The target is the single-stranded DNA-binding protein of Escherichia coli.

Target sequence: MPTQVATEGRLAADPNTRRTTKGTNVTTAQLAVSLPCHGAEQPTTMWLYLISFGKQHEELAKHRKGDLILVHGNLQVNRYQDKYGQQKEGWQLLTQSIISSRTGR

Starting minibinder: DPKDQNGLTKKEEAEALYEEMMDDMHELLAAVAAAGGDPDKKEELDMMNVEVFSLYAIAYQLAKEAGDKKGMAALQKENSEFMKKRQQ

The predicted pose of the binder on its target:
Amino acid sequence: MPTQVATEGRLAADPNTRRTTKGTNVTTAQLAVSLPCHGAEQPTTMWLYLISFGKQHEELAKHRKGDLILVHGNLQVNRYQDKYGQQKEGWQLLTQSIISSRTGR
Amino acid sequence: DPKDQNGLTKKEEAEALYEEMMDDMHELLAAVAAAGGDPDKKEELDMMNVEVFSLYAIAYQLAKEAGDKKGMAALQKENSEFMKKRQQ
Repeated sequence: MPTQVATEGRLAADPNTRRTTKGTNVTTAQLAVSLPCHGAEQPTTMWLYLISFGKQHEELAKHRKGDLILVHGNLQVNRYQDKYGQQKEGWQLLTQSIISSRTGR
Repeated sequence: DPKDQNGLTKKEEAEALYEEMMDDMHELLAAVAAAGGDPDKKEELDMMNVEVFSLYAIAYQLAKEAGDKKGMAALQKENSEFMKKRQQ
């Protein structure tokens, strides 16, 4: 059973859109989600990697670095080792919907 | 492996992300070589690493859910080869 989440955040960079050799369009982006952090003076950032196909790819691709968006989709975590052998975790969202919060867009 | 709201199967999505993962792996290795250990590039390179591993992780999970053992094996092989190159 997938874990679904809805959250808002700011794009860390312009989204990247690519078309595969079979003609599938995909847009990806890194989302900065500010979260309260117990034990810290300031919120921490959860980095959420967005992956969008179909209609969501088109909506995500309209945005630019710094835009505030509301996203909903399937949440995943992975564990990987960096080049020094340290275990890291990454968070990904396979998007199901994207809503821009910008006025006058 | 049924098609989703976008007309894609999980296998087709995994294959699309495999292609992007391969391109991003090559781009990252080139960026590492070009940076030459420059500490001003660390944040950019770290973000590129996160992107590569995120593509791998999602593609692998989609292939697994689709029952695509061949796709899972291909992803694992490419990720393993990439990790060796990153450690050199």

All structures and effects on binding described here are computed predictions, not measurements.

## Candidate 1: Ser54

The substitution p.Ser54Asp, in the binder's second helix, ranks far worse than the starting design. Both side chains lie against target Tyr49 and Gln92 and hydrogen-bond to Gln92, so the contacts do not explain the drop. One possibility is that this spot accepts a neutral hydroxyl more readily than a charged carboxylate.

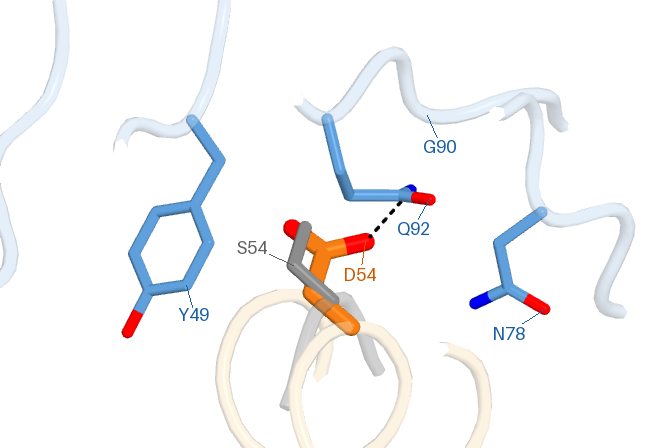
The p.Ser54Asp site, with the old side chain in gray, the new one in orange, and target Tyr49, Asn78, Gly90 and Gln92 in blue. Here and below, any dashes link polar atoms that lie close in one sampled model; only those that persist from model to model count as bonds in the text.

## Candidate 2: Ile58

One turn along the helix, p.Ile58Asn also ranks far worse than the start. Isoleucine touches target Ile51, Gln76 and Gln92, whereas asparagine reaches only Ile51. Its polar amide is probably a poor partner for that hydrocarbon side chain.

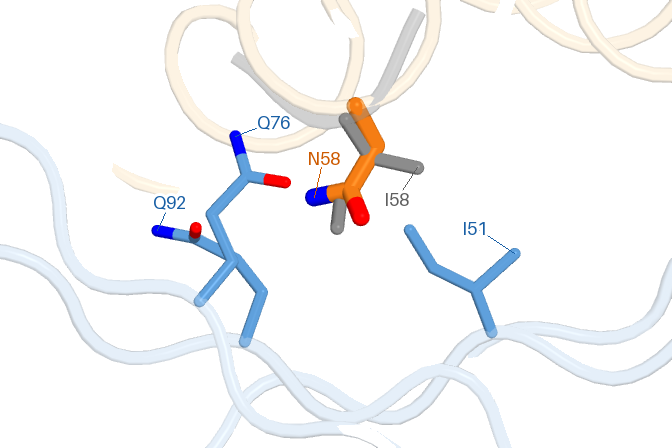
The p.Ile58Asn site with target Ile51, Gln76 and Gln92.

## Candidate 3: Val50

With p.Val50Trp, also in helix 2, the design ranks better and becomes the best design so far. Valine only grazes target Gln30 and Tyr80, while tryptophan rests against both and also reaches Trp47, Leu48 and Tyr49. The broad indole ring appears to cover a largely aromatic patch that valine is too small to use. Hydrogen bonds also appear from binder Glu51 to target Gln30, from the binder's Phe53 backbone to target Asn78, and from binder Arg86 to the target's Gln81 backbone.

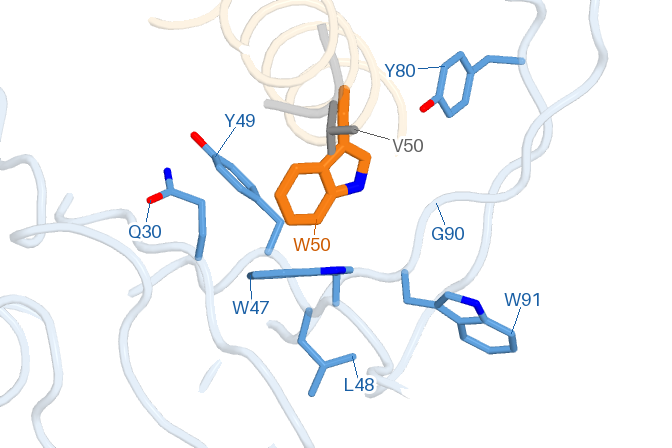
The p.Val50Trp site with target residues including Gln30, Trp47, Leu48, Tyr49 and Tyr80.

## Candidate 4: Glu19

Adding p.Glu19Thr in helix 1 gives a candidate that ranks far worse than the Trp50 design. Glutamate lies along target Thr20 and Thr21, hydrogen-bonding to both the side chain and backbone of Thr21. The variant cannot be placed reliably on the target, so its contacts are unknown, but threonine may be too short to make those bonds.

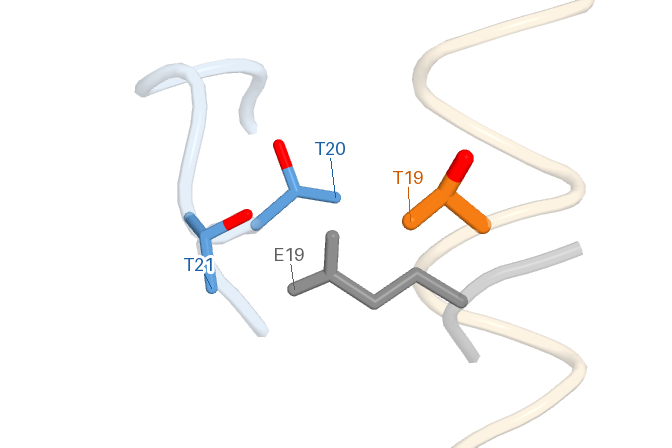
The p.Glu19Thr variant laid onto the earlier design's pose, with target Thr20 and Thr21.

## Candidate 5: Glu19

At the same position, p.Glu19Tyr ranks far worse than the best design so far. Again the prediction yields no trustworthy arrangement of the complex. Tyrosine has ample length, which suggests that reach alone cannot replace a flexible carboxylate accepting hydrogen bonds from target Thr21.

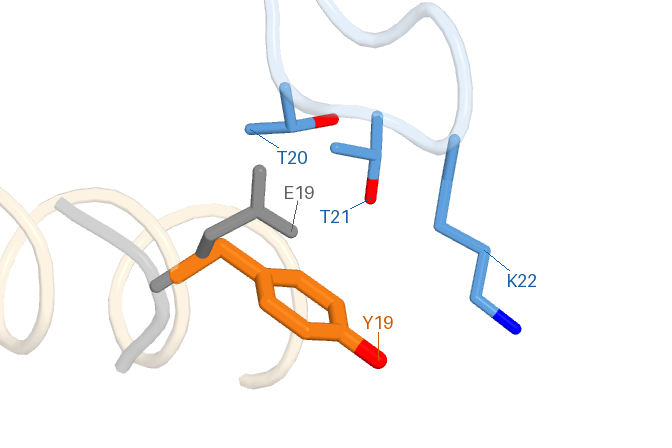
The p.Glu19Tyr site with target Thr20, Thr21 and Lys22.

## Candidate 6: Glu51

In helix 2, p.Glu51Asp ranks worse. Aspartate keeps glutamate's hydrogen bond to target Gln30 and its contact with Tyr49, so the visible losses lie elsewhere. Binder Ala16 leaves target Phe53, and the hydrogen bonds from the binder's Phe53 backbone to target Asn78 and from binder Arg86 to the target's Gln81 backbone disappear. Holding the same partners with a shorter side chain may shift the binder slightly.

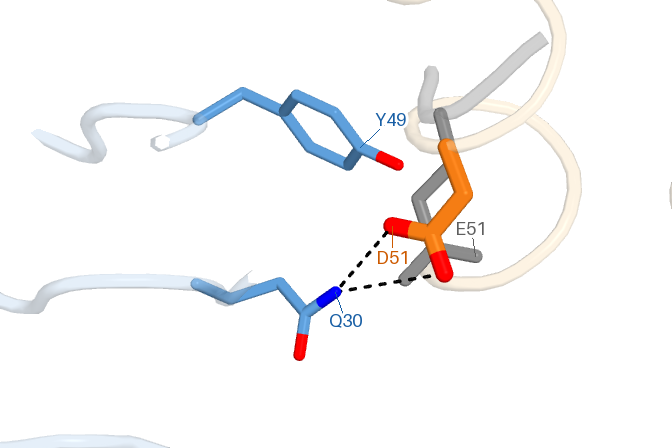
The p.Glu51Asp site with target Gln30 and Tyr49.

## Candidate 7: Glu20

The same shortening in helix 1, p.Glu20Asp, ranks far worse. Glutamate sits against target Arg18. The variant docks differently, with aspartate touching target Thr20 and Thr21 and forming the hydrogen bonds to Thr21 that binder Glu19 otherwise makes. Bonds gained by one residue can mislead when the whole binder has moved.

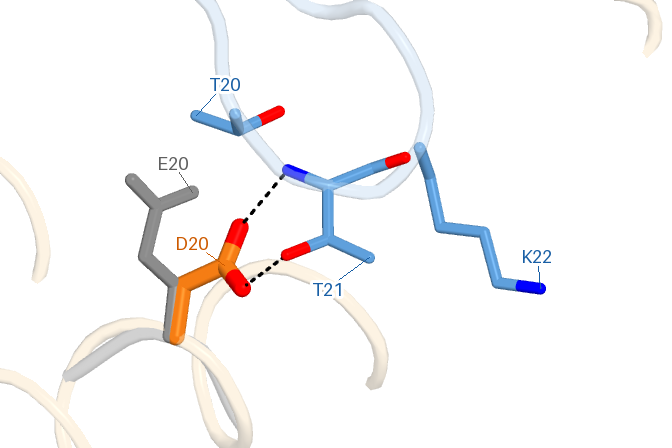
The p.Glu20Asp site, with the old binder laid onto the new pose beside target Thr20, Thr21 and Lys22.

## Candidate 8: Ala57

The candidate carrying p.Ala57Tyr in helix 2 ranks far worse. Alanine nestles against target Asn78, and its backbone hydrogen-bonds to target Gln76. With tyrosine, the binder's placement is uncertain. A plausible reading is that the helix runs too close to the target strand here to admit a bulky ring.

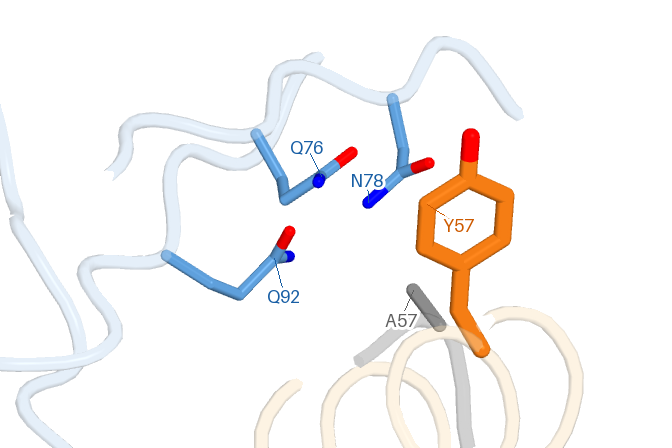
The p.Ala57Tyr site with target Gln76, Asn78 and Gln92.

## Candidate 9: Glu19

Back in helix 1, p.Glu19Asp ranks worse. Aspartate only brushes target Thr20 and lacks glutamate's hydrogen bonds to Thr21, while binder Gln5 loses its bond to the backbone of target Gln96. Since the charge is unchanged, the side chain's length seems to matter for reaching this target loop.

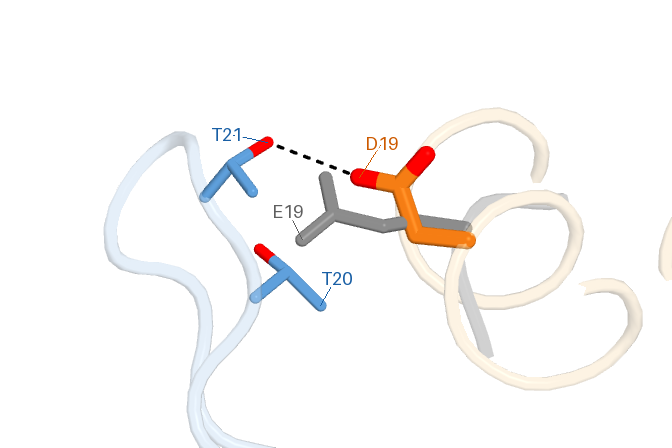
The p.Glu19Asp site with target Thr20 and Thr21.

## Candidate 10: Gln61

Further along helix 2, p.Gln61Arg ranks worse, leaving the Trp50 design in place. Arginine retains glutamine's contact with target Gln76 and adds a hydrogen bond to it, so the contacts do not account for the result. The cost of confining a long, charged side chain may outweigh the new bond.

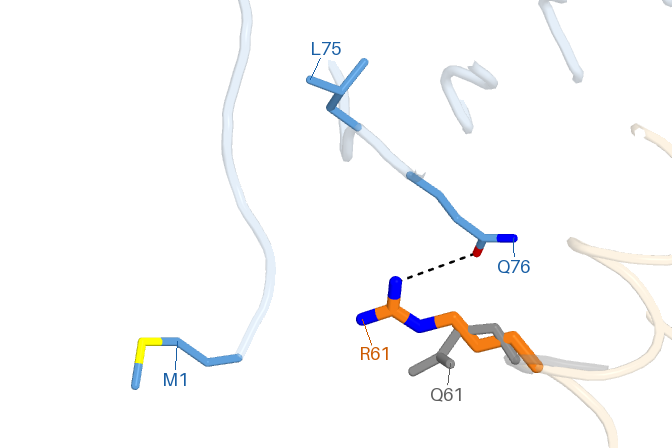
The p.Gln61Arg site with target Met1, Leu75 and Gln76.

## Candidate 11: Ile58

The substitution p.Ile58Thr ranks better and joins p.Val50Trp in the best design so far. Threonine keeps isoleucine's contact with target Ile51 but gives up Gln76 and Gln92, and binder Gln5 loses its hydrogen bond to the target's Gln96 backbone. These losses offer no explanation for the gain.

Asparagine, tried before Trp50 was present, keeps the same partner yet ranks far worse. Shape may be the difference: threonine branches at the beta carbon like isoleucine and still has a methyl group to offer target Ile51.

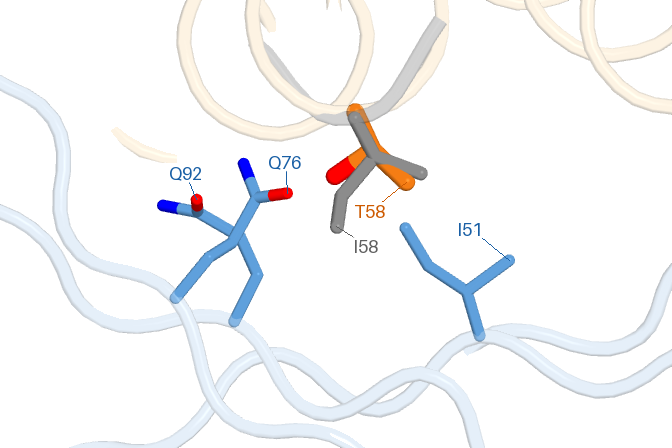
The p.Ile58Thr site with target Ile51, Gln76 and Gln92.

## Candidate 12: Leu17

Against the design with Trp50 and Thr58, p.Leu17Lys in helix 1 ranks far worse. Leucine rests on target Ile51 and Phe53, while the lysine variant has no dependable predicted position. This hydrophobic patch probably offers nothing to compensate for taking a charged amine out of water.

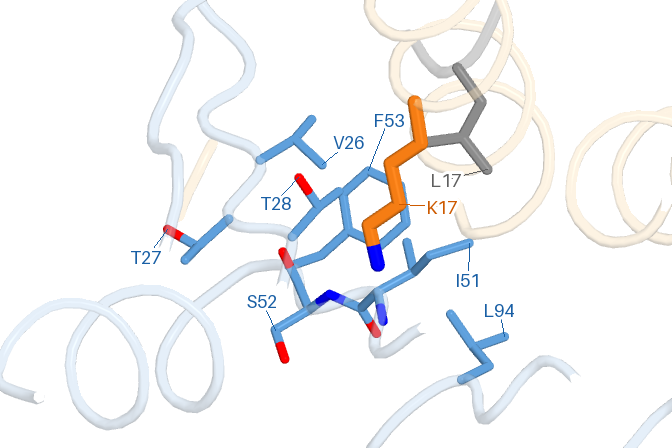
The p.Leu17Lys variant laid onto the earlier design's pose, with target residues including Val26, Ile51, Phe53 and Leu94.

## Candidate 13: Arg86

In helix 3, p.Arg86Leu ranks about the same and is not kept. Arginine touches target Asp82 and hydrogen-bonds to the backbones of Gln81 and Asp82, whereas leucine leans on target Lys83. Meanwhile binder Met83 meets target Gln81, and binder Gln87 gains a bond to the target's Asp82 backbone and contact with Lys83. These neighbors may make up for the lost arginine.

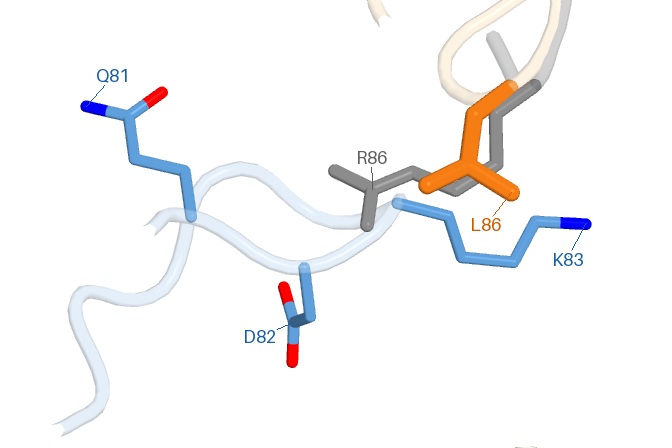
The p.Arg86Leu site with target Gln81, Asp82 and Lys83.

## Candidate 14: Phe53

The ranking is essentially unchanged by p.Phe53Gln in the binder's second helix, and the substitution is not carried forward. Glutamine preserves both the contact with target Tyr80 and the hydrogen bond to target Asn78, which comes from the binder's backbone and so needs no particular side chain. Elsewhere, binder Asp23 gains a salt bridge with target Arg18 and binder Gln87 meets target Lys83, with no net benefit.

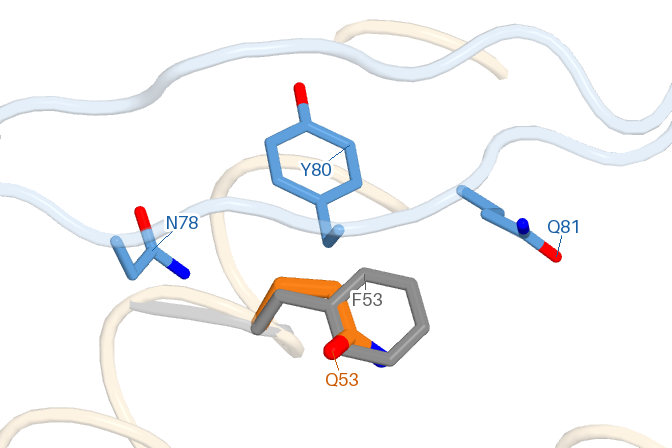
The p.Phe53Gln site with target Asn78, Tyr80 and Gln81.

## Candidate 15: Glu51

With p.Glu51Gly, the candidate ranks about level with the best design so far, which stays as it is. Glycine loses the hydrogen bond to target Gln30 and most of the contact with Tyr49. In possible compensation, binder Met47 settles against target Gln30 and Trp47, and binder Asp23 pairs with target Arg18. Glutamate thus seems dispensable, and the earlier penalty for aspartate may reflect an awkwardly placed carboxylate.

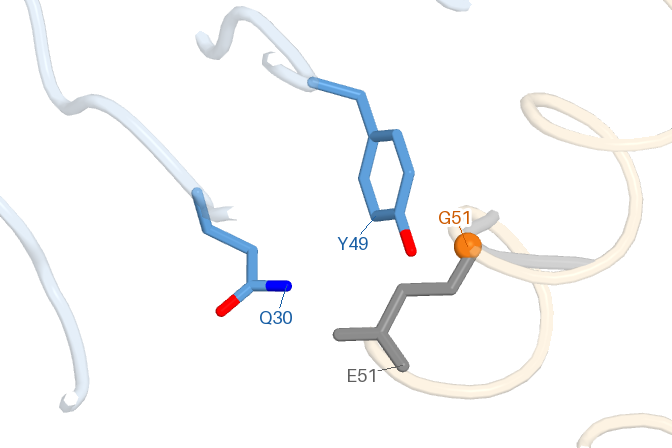
The p.Glu51Gly site with target Gln30 and Tyr49.

## Candidate 16: Glu20

Now made with Thr58 present, p.Glu20Asp again ranks far worse. In the best design so far, glutamate both touches target Arg18 and forms a salt bridge with it, but the variant cannot be positioned with confidence. The same outcome in both backgrounds suggests that engaging this arginine takes glutamate's reach as well as its charge.

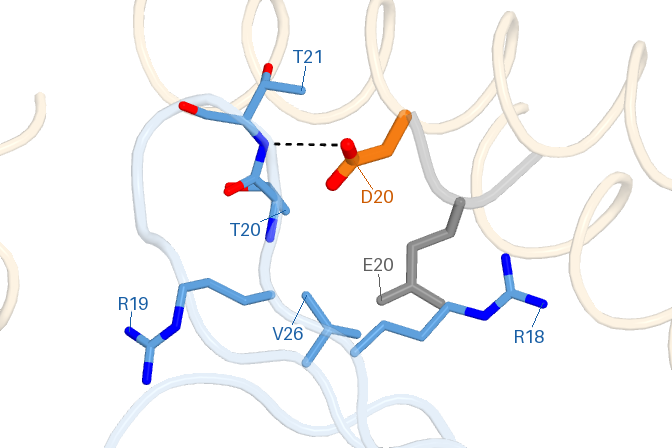
The p.Glu20Asp site with target Arg18, Arg19, Thr20, Thr21 and Val26.

## Candidate 17: Phe53

The binder substitution p.Phe53Met ranks about the same, so phenylalanine remains. Methionine likewise lies against target Tyr80, and its backbone still bonds to target Asn78. Together with the glutamine result, this implies that an aromatic ring is not required here.

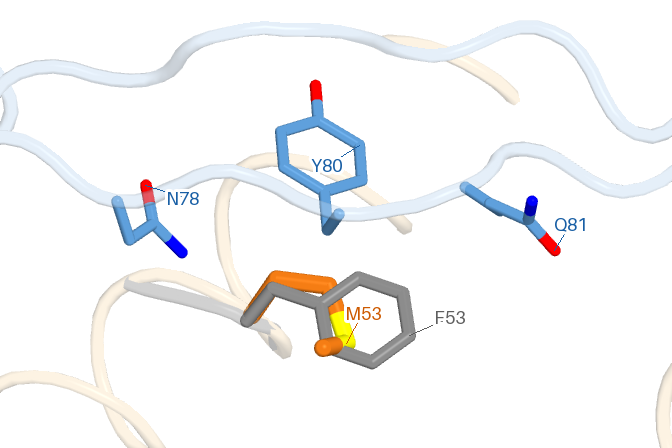
The p.Phe53Met site with target Asn78, Tyr80 and Gln81.

## Candidate 18: Leu17

In helix 1, p.Leu17Gln ranks far worse. No reliable complex emerges to show what replaces leucine's contacts with target Ile51 and Phe53. Because neutral glutamine suffers much as lysine does, the likely problem for both is the loss of a hydrophobic side chain, beyond any effect of charge.

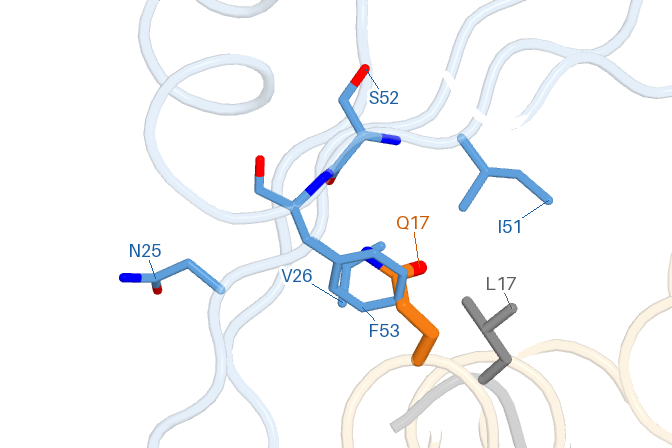
The p.Leu17Gln variant laid onto the earlier design's pose, with target residues including Val26, Ile51 and Phe53.

## Candidate 19: Trp50

The helix 2 substitution p.Trp50Leu ranks worse. Leucine holds on to target Tyr80 but loses tryptophan's contacts with Gln30, Trp47, Leu48 and Tyr49. Binder Met47 comes to touch target Gln30, while binder Glu51 loses its hydrogen bond to that residue. As with valine, being hydrophobic seems insufficient without the breadth to span the patch.

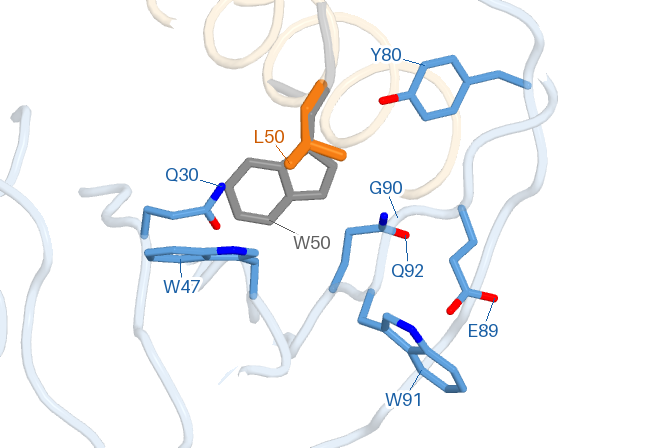
The p.Trp50Leu site with target residues including Gln30, Trp47 and Tyr80.

## The resulting design

The best design overall carries p.Val50Trp/p.Ile58Thr and ranks far better than the start, with a confidently predicted interface.

Final sequence: DPKDQNGLTKKEEAEALYEEMMDDMHELLAAVAAAGGDPDKKEELDMMNWEVFSLYATAYQLAKEAGDKKGMAALQKENSEFMKKRQQ

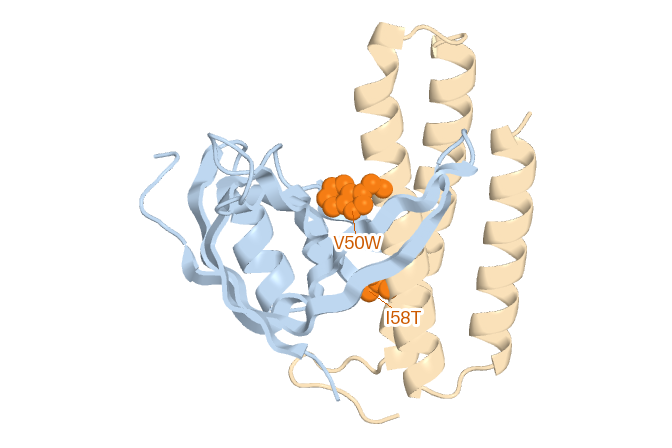
The whole final complex, with the target in pale blue, the binder in pale orange and the side chains from p.Val50Trp/p.Ile58Thr as orange spheres.

On the binder's first helix, the predictions favor hydrophobic Leu17 against target Ile51 and Phe53, Glu19 hydrogen-bonded to target Thr21, and Glu20 paired with target Arg18. They disfavor polar replacements for Leu17, aspartate in place of either glutamate, and threonine or tyrosine at position 19.

On the second helix, they favor a large aromatic side chain at position 50, where tryptophan spans target Gln30, Trp47, Leu48, Tyr49 and Tyr80. Further along, small neutral residues are preferred: Ser54 by target Tyr49 and Gln92, Ala57 by target Asn78, and branched Thr58 by target Ile51. The choices to avoid on this helix are a smaller aliphatic residue at 50, aspartate at 51 or 54, tyrosine at 57, asparagine at 58 and arginine at 61. There is more freedom elsewhere on the binder, where glycine at 51, glutamine or methionine at 53, and leucine at 86 each leave predicted binding about the same.